Mutational review of a nanobody against a bacterial HD/PDEase domain-containing protein

The target was a bacterial HD/PDEase domain-containing protein, possibly just one domain of it.

Target sequence: MKRSKALIEGGQTERLHATFHHRPYSVAVHSWNMVALLEVLNPGASLRLTKACLFHDVAERWVGDMPAPAKWWLTPDAGKAFGEVEARLKRDLMVDYEEGLNEVERQWLKAMDLLELCLFCGDELNLGNRDVDQIINVCHRLLAQDWVPKEVRDFVAHLQWERTPDKFDSEFEK

Starting nanobody, numbered sequentially like the target: EVQLVESGGGLVQAGGSLRLSCVASGIIYKDTLMAWYRQPPGNERDWVATIEGSNTYYADSVKGRFTVSRDNAKNTLYLQMNSLEPEDTATYYCWDWFHDIWGQGTLVTVSS

Here is the predicted structure of the unmutated complex.
């Protein structure tokens, strides 16, 4: 398989296929948005971190985003083998930029991945999509963790959406 | 259905150690994101540690003292807590990101 064709086609994979959403959401859109957010929030980011954001999900075309029901049937060995196939595909495509990131850069990569998903779902919520409420709540909880870069935590703190309050935060103490 | 059950809490003197366990029933989570939170008496729930694959993250207040780990074969998440301080007194909860579920919690009391 030609590397250039594989990298371009990897961007065509549809994301979030197990959740209803109004707008198209491809790996290419996700990856572009991650790099755009990185430029705004960390303009001094290394080239390796930028490429890691760009190619983070390229392998999803061949391994897919595994939905929860499928994960329920994994054995320990099957789950490990799945991750190894994905890593091998990225190495074969020469886009395994994650392996060279330091701890702070890995934190930025994960934060950009979560923030981009959160913003996509926020826009879906503004279009009336209530199927994304739980995803937004979970992303907000993760993005509030102290390891998340302060620039990202501050950005999230200023976001304003109408969303269902976090079930745990709004219910009686359990 | 997925359930999380924490155990290993108890009374310990300052400077002591405890190891908490969180057993997931019904589902095998390979390298998915899980976290420990704690709720001190009369306070809001605070983040403690997160694990995703081989990556671990810690709140500043516990870094160097606490270690999060997992045993995928046993569907168990661990929190090793060393050099415990009275400020570590809290109910500790495990959280699974993918299913957005919490355990019932296990109480840790650190006496001075």
């Amino acid at each position: 398989m030609k590397r250039s064709k594989a990298l371009i086609e990897g961007g065509q994979t549809e994301r979030l296929h197990a959740t209803f959403h109004h707008r198209p959401y491809s790996v290419a859109v996700h990856s572009w948005n991650m790099v755009a957010l990185l430029e705004v929030l960390n303009p001094g980011a290394s080239l390796r971190l930028t490429k890691a954001c760009l190619f983070h999900d390229v392998a999803e075309r061949w391994v897919g985003d595994m939905p929860a029901p499928a994960k329920w049937w994994l054995t320990p060995d099957a789950g490990k083998a799945f991750g190894e196939v994905e890593a091998r595909l990225k190495r074969d495509l020469m886009v395994d930029y994650e392996e060279g990131l330091n701890e702070v850069e890995r934190q930025w990569l994960k934060a950009m991945d979560l923030l981009e998903l959160c913003l996509f779902c926020g826009d879906e919520l503004n279009l009336g999509n209530r199927d994304v409420d739980q995803i937004i709540n979970v992303c907000h909880r993760l993005l509030a963790q102290d390891w998340v870069p302060k620039e990202v935590r501050d950005f999230v703190a200023h976001l304003q959406w109408e969303r269902t309050p976090d079930k745990f935060d709004s219910e009686f103490e359990k | 259905e997925v359930q999380l059950v924490e155990s290993g809490g108890g009374l310990v003197q300052a400077g002591g150690s405890l190891r908490l366990s969180c057993v997931a029933s019904g589902i095998i989570y390979k390298d998915t994101l899980m976290a420990w939170y704690r709720q001190p008496p009369g306070n809001e729930r605070d983040w403690v540690a997160t694990i995703e694959g081989s990556n671990t993250y810690y709140a500043d207040s516990v870094k160097g003292r606490f270690t999060v780990s997992r045993d995928n074969a046993k569907n168990t998440l661990y929190l090793q807590m060393n050099s415990l301080e009275p400020e570590d007194t809290a109910t500790y909860y495990c959280w699974d990101w993918f299913h957005d579920i919490w355990g019932q919690g296990t109480l840790v009391t650190v006496s001075s």

All structures and effects on binding here were computed from models of the complex, and none was measured.

Relative to the starting design, E52D/W97F was predicted to favor complex formation strongly. In CDR2, the shorter D52 kept the salt bridge that E52 had made with target K110. In CDR3, W97 had packed on target V138 and L142, and F97 reached L114 as well. The smaller, wholly nonpolar ring may have fitted this hydrophobic helical surface better, although the two mutations were not separated. This mutant became the parent.

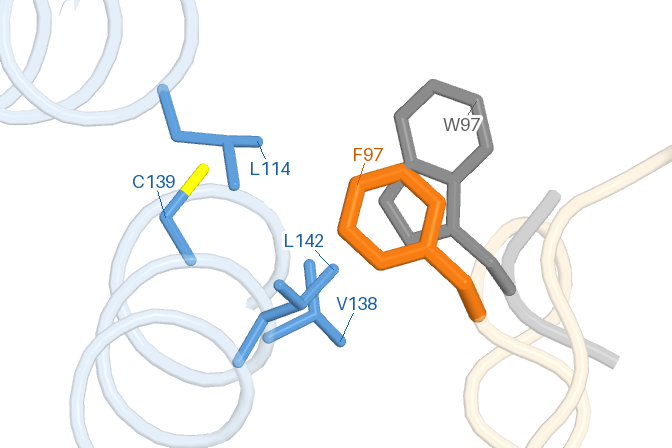
W97F beside target L114, V138, C139 and L142, with the old side chain gray, the new one orange and target residues blue. Throughout, dashed lines are the polar contacts of just the one model drawn; the text counts only contacts that most of the models share.

With Y29L/Y57S, predicted association was heavily disfavored relative to the parent, and the model found no reliable placement for the binder. Y29 in CDR1 had made no consistent contact, whereas Y57 in CDR2 had rested on target Q107 and W147. Serine is too small to cover that surface, which made it the likelier cause.

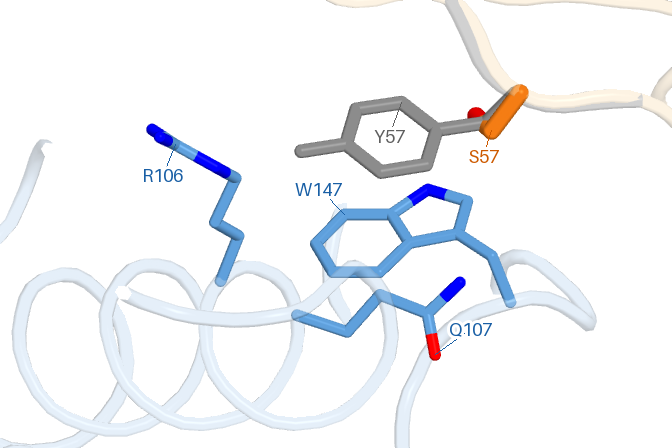
Y57S overlaid on the parent's pose, with target R106, Q107 and W147.

For N55L, modelled binding persisted essentially unchanged. Asparagine and leucine at this CDR2 position both only grazed target R106, so polarity probably mattered little there. Binder R45 gained a contact with target F172 to no evident benefit, and the parent was kept.

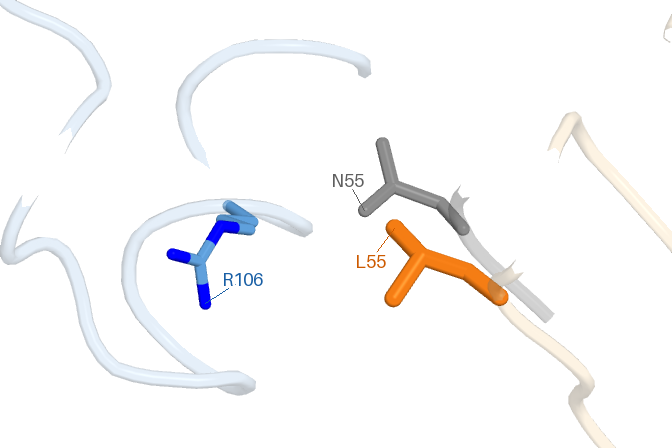
N55L next to target R106.

Y57L/D100N greatly loosened the predicted grip and left no dependable pose. Besides losing the ring at 57, the binder lost the charge of CDR3 D100, which had packed on target Q134 and V138 and formed a salt bridge with R141. Asparagine has a similar shape but cannot form that ion pair. Either loss could have been responsible.

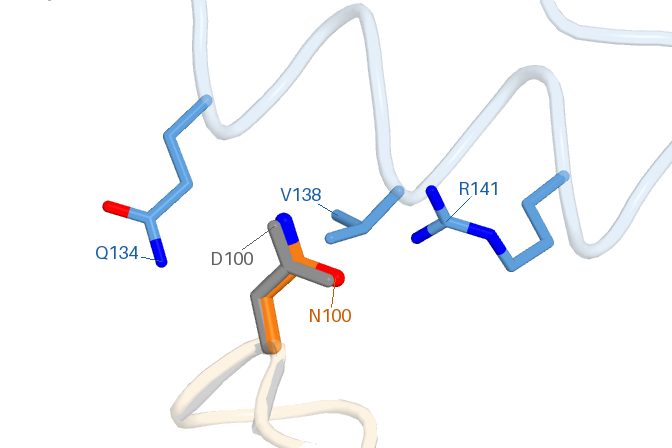
D100N overlaid on the parent's pose, with target Q134, V138 and R141.

T50L alone appeared to disfavor the modelled complex severely, and no convincing pose emerged. T50 in CDR2 had hydrogen-bonded to Q145 in a target loop. Leucine has no hydroxyl and is bulkier, so it probably removed the bond and may also have crowded the site.

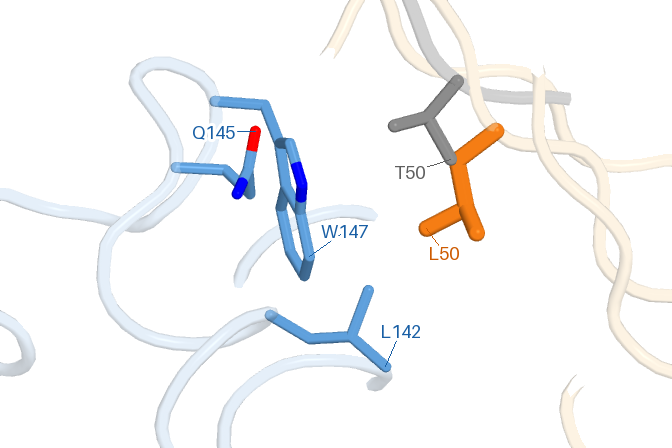
T50L among target L142, Q145 and W147.

For the binder carrying H99Y/D100F, computed association fell far below the parent's, with the pose unresolved. H99 in CDR3 had made a backbone hydrogen bond to target Q134, next to the salt bridge from D100. Two large rings could have distorted this loop, and phenylalanine offered target R141 no countercharge.

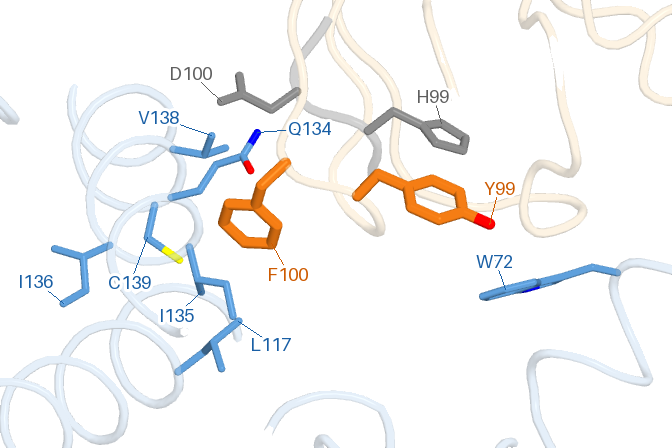
H99Y and D100F near target W72, L117, Q134 and V138.

For D52L/Y57R, predicted binding deteriorated sharply and the binder could not be placed with confidence. Leucine removed the acid paired with target K110, while arginine replaced the ring on Q107 and W147. Making CDR2 more positive near target R106 and K110 was a plausible liability.

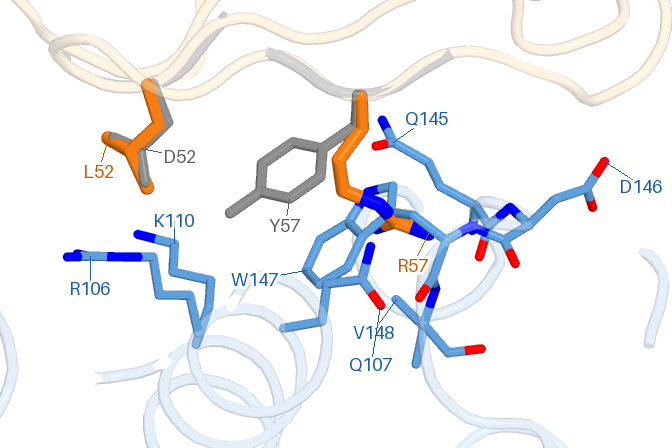
D52L and Y57R overlaid on the parent's pose, with target R106, Q107, K110 and W147.

Y29M/A35H left the expected grip much looser, again without a credible pose. Y29 had no stable partner, and A35 in CDR1 had only brushed target Q145, so lost contacts did not explain the result. Histidine may have been too large for the space beside Q145.

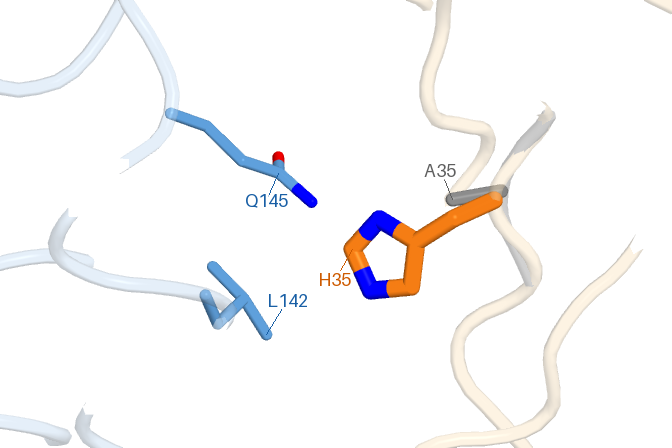
A35H overlaid on the parent's pose, with target L142 and Q145.

Relative to the parent, K30S/H99R was predicted to favor complex formation. K30 in CDR1 had skimmed target P76 and K80, and S30 skimmed only P76. Position 99 exchanged its backbone bond to target Q134 for packing on W72 and a hydrogen bond to that residue's backbone. Arginine's length and polar tip suit both roles, though removing a lysine near K80 may also have helped. Elsewhere, binder R45 gained target F172 and binder F97 lost L114. Both mutations were carried forward.

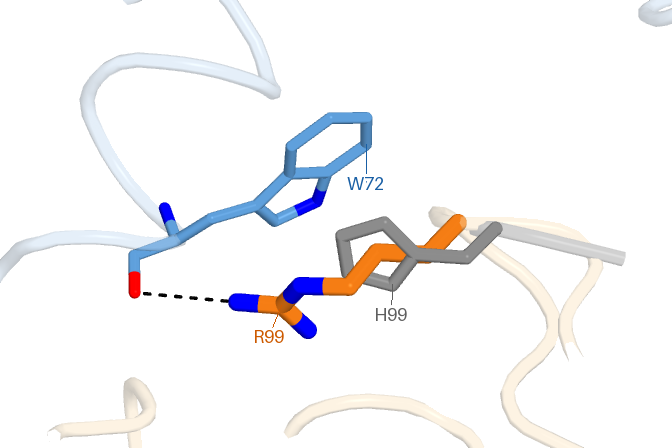
H99R against target W72.

With Y57T/D100N, modelled association was strongly disfavored and the binder took a different pose. Position 57 left target Q107 and W147 and merely approached F172. Position 100 left Q134, V138 and R141 for a faint contact with P76. Neutralizing D100 removed a possible repulsion from target D166, but any such relief was evidently outweighed.

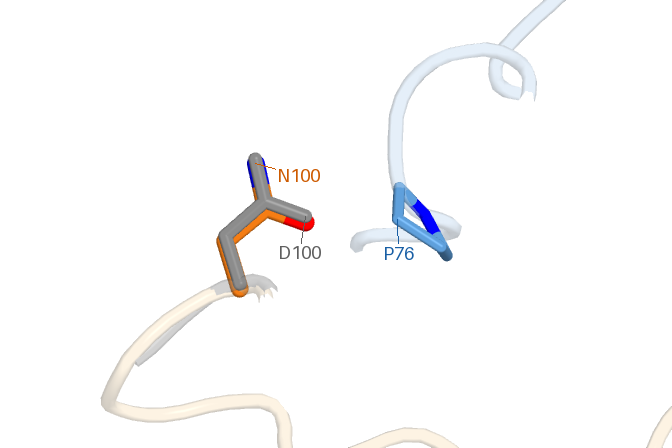
D100N near target P76, with the parent overlaid on the mutant's pose.

For Y29S, predicted binding held about level. In this parent Y29 packed on target K71 and L74, whereas serine made no lasting contact. That packing therefore seemed dispensable, and the parent stayed.

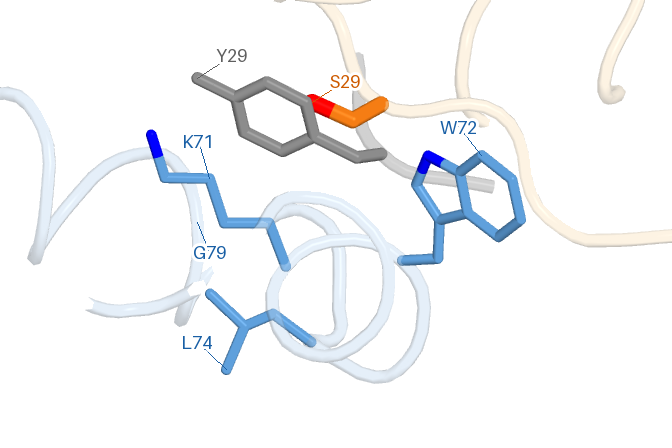
Y29S with target K71, W72, L74 and G79.

F98Y kept the computed grip roughly as it was. F98 in CDR3 had packed on target W72, and tyrosine touched A68 too. Binder I27 gained W72 while binder R45 lost F172. The added hydroxyl found no hydrogen-bond partner, and the mutation was not retained.

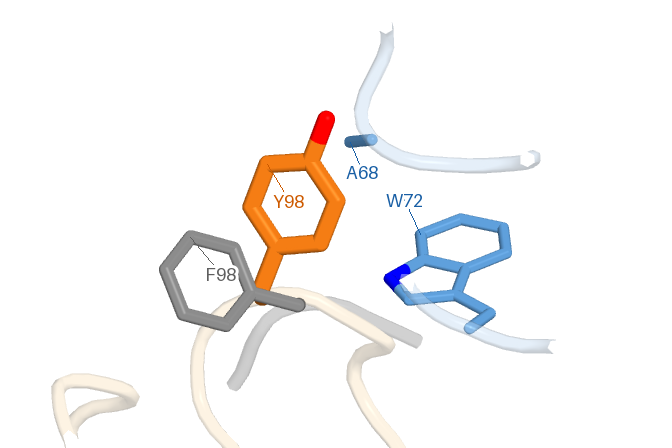
F98Y beside target A68 and W72.

F98W was predicted to favor the complex over the parent. In place of the contact with target W72, tryptophan packed on L117 and made a backbone hydrogen bond to Q134. Binder F97 regained target L114, and D100 no longer lay close to target D166. The larger ring probably reached hydrophobic surface that phenylalanine and tyrosine had not, helping to seat CDR3. This mutant became the parent.

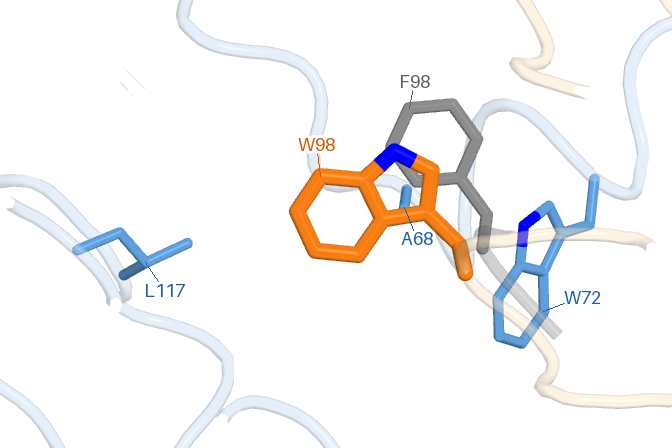
F98W with target A68, W72 and L117.

For the binder carrying Y57S/W95Y, expected association was much weaker than the parent's, and no trustworthy pose was found. W95 in CDR3 had spanned target V138, R141 and L142, so aromatic surface was trimmed at two sites at once. Y57S had also appeared in an earlier mutant that lost its pose, making it the stronger suspect.

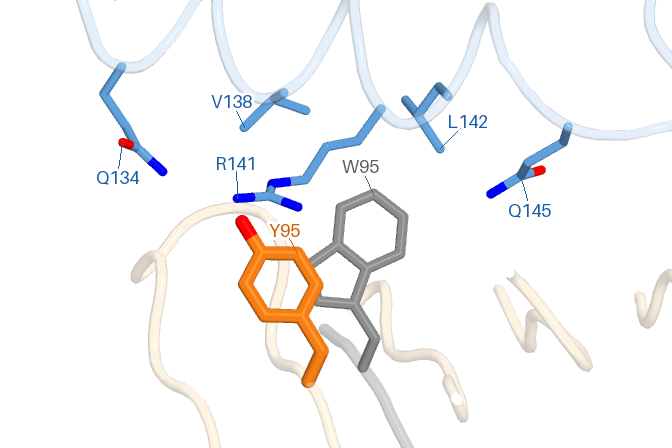
W95Y with target Q134, V138, R141, L142 and Q145.

For Y29F/W95Y, predicted binding was about unchanged, but the pose shifted. F29 lost target K71 and L74, and Y95 left V138, R141 and L142 for F168. Framework Y37 and W47 lost their hydrogen bonds to target Q145, and Y37 moved from R141 to F168 and F172, while binder R45 formed a salt bridge with E171. The new contacts apparently compensated, so tyrosine at 95 was tolerated in a different arrangement. The parent was retained.

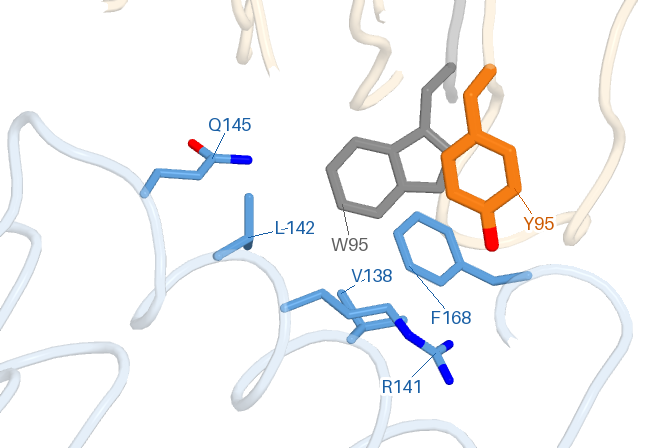
W95Y with target V138, R141, L142, Q145 and F168.

D52A/F97R drastically loosened the modelled grip and left the placement uncertain. Alanine could not pair with target K110, and arginine put a charge where F97 had packed on L114, V138, C139 and L142. Burying a charge on such a nonpolar patch would be costly, but the two effects could not be separated.

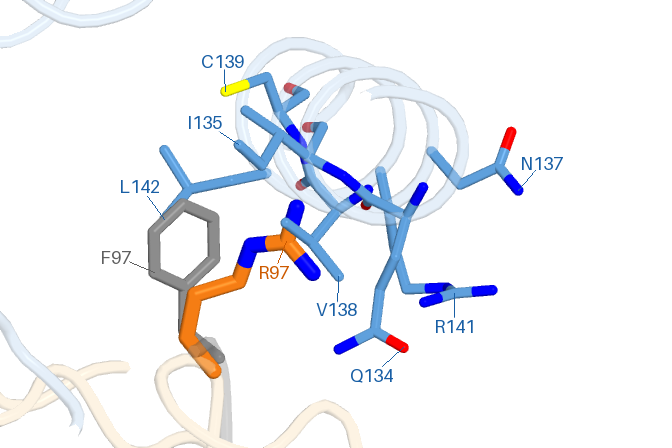
F97R overlaid on the parent's pose, with target V138, C139, R141 and L142.

Relative to the parent, D52W/Y57M was predicted to disfavor complex formation, though less than earlier replacements of these residues had. W52 traded the salt bridge for packing on target K110, L114 and W147, and M57 kept W147 but lost Q107. Large nonpolar side chains seemed to recover only part of what the acid and tyrosine had supplied.

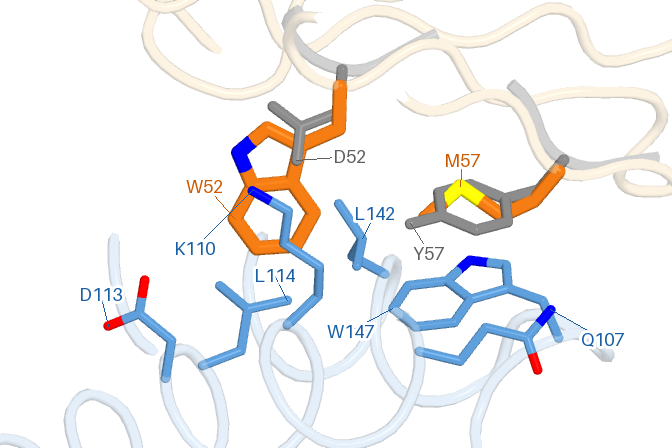
D52W and Y57M with target Q107, K110, L114 and W147.

With I27L, computed association was on par with the parent. I27 in CDR1 had lightly touched target K71, W72 and W73, and leucine packed on W73. This exchange of similar side chains at the edge of the interface brought no clear gain and was not kept.

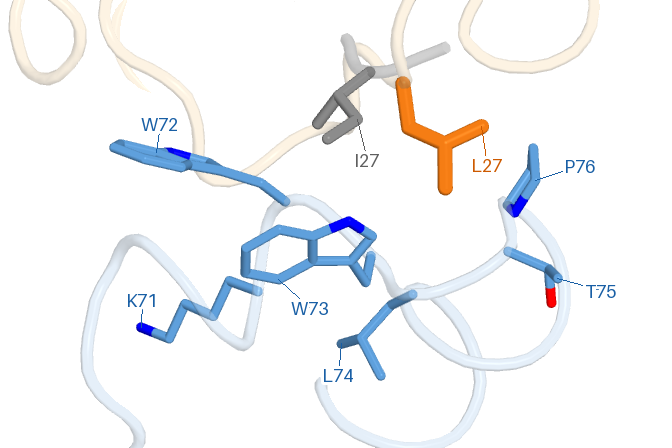
I27L beside target K71, W72 and W73.

The best design was therefore the parent carrying K30S/E52D/W97F/F98W/H99R. Its predicted binding was far better than that of the start, with moderate confidence in the modelled interface.

Final sequence: EVQLVESGGGLVQAGGSLRLSCVASGIIYSDTLMAWYRQPPGNERDWVATIDGSNTYYADSVKGRFTVSRDNAKNTLYLQMNSLEPEDTATYYCWDFWRDIWGQGTLVTVSS

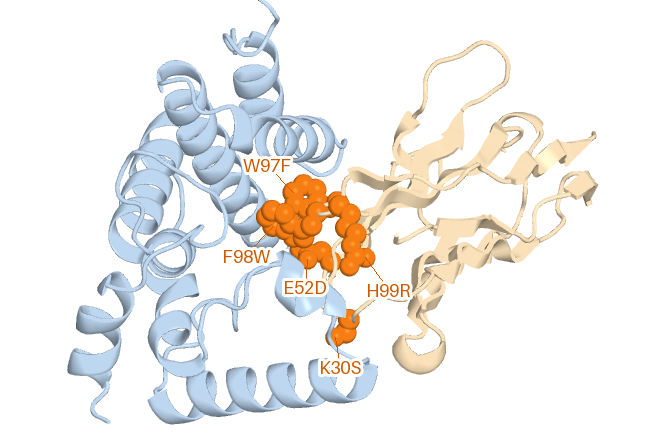
The final complex, with the target pale blue, the binder pale orange and side chains that differ from the start as orange spheres.

The predictions favored an aromatic CDR3 against the target's hydrophobic helical surface: F97 on L114, V138, C139 and L142, W98 on L117, and W95 on V138, R141 and L142, although tyrosine at 95 was tolerated with a shifted pose. Beside them, binder R99 lay on target W72. They also favored acids at binder 52 and 100 facing target K110 and R141, and tyrosine at 57 on Q107 and W147. Every replacement of those acids with a neutral residue, and of Y57, fared worse, but always alongside a second mutation. Target Q145 called for hydrogen-bond partners, supplied by binder Y37, W47 and T50, with T50 the only one tested alone. Binder positions 27, 29 and 55 accepted single substitutions with little effect. The changes the models argued against were bulk at 50 and probably 35, a charge at 97, and loss of either salt bridge or the ring at 57.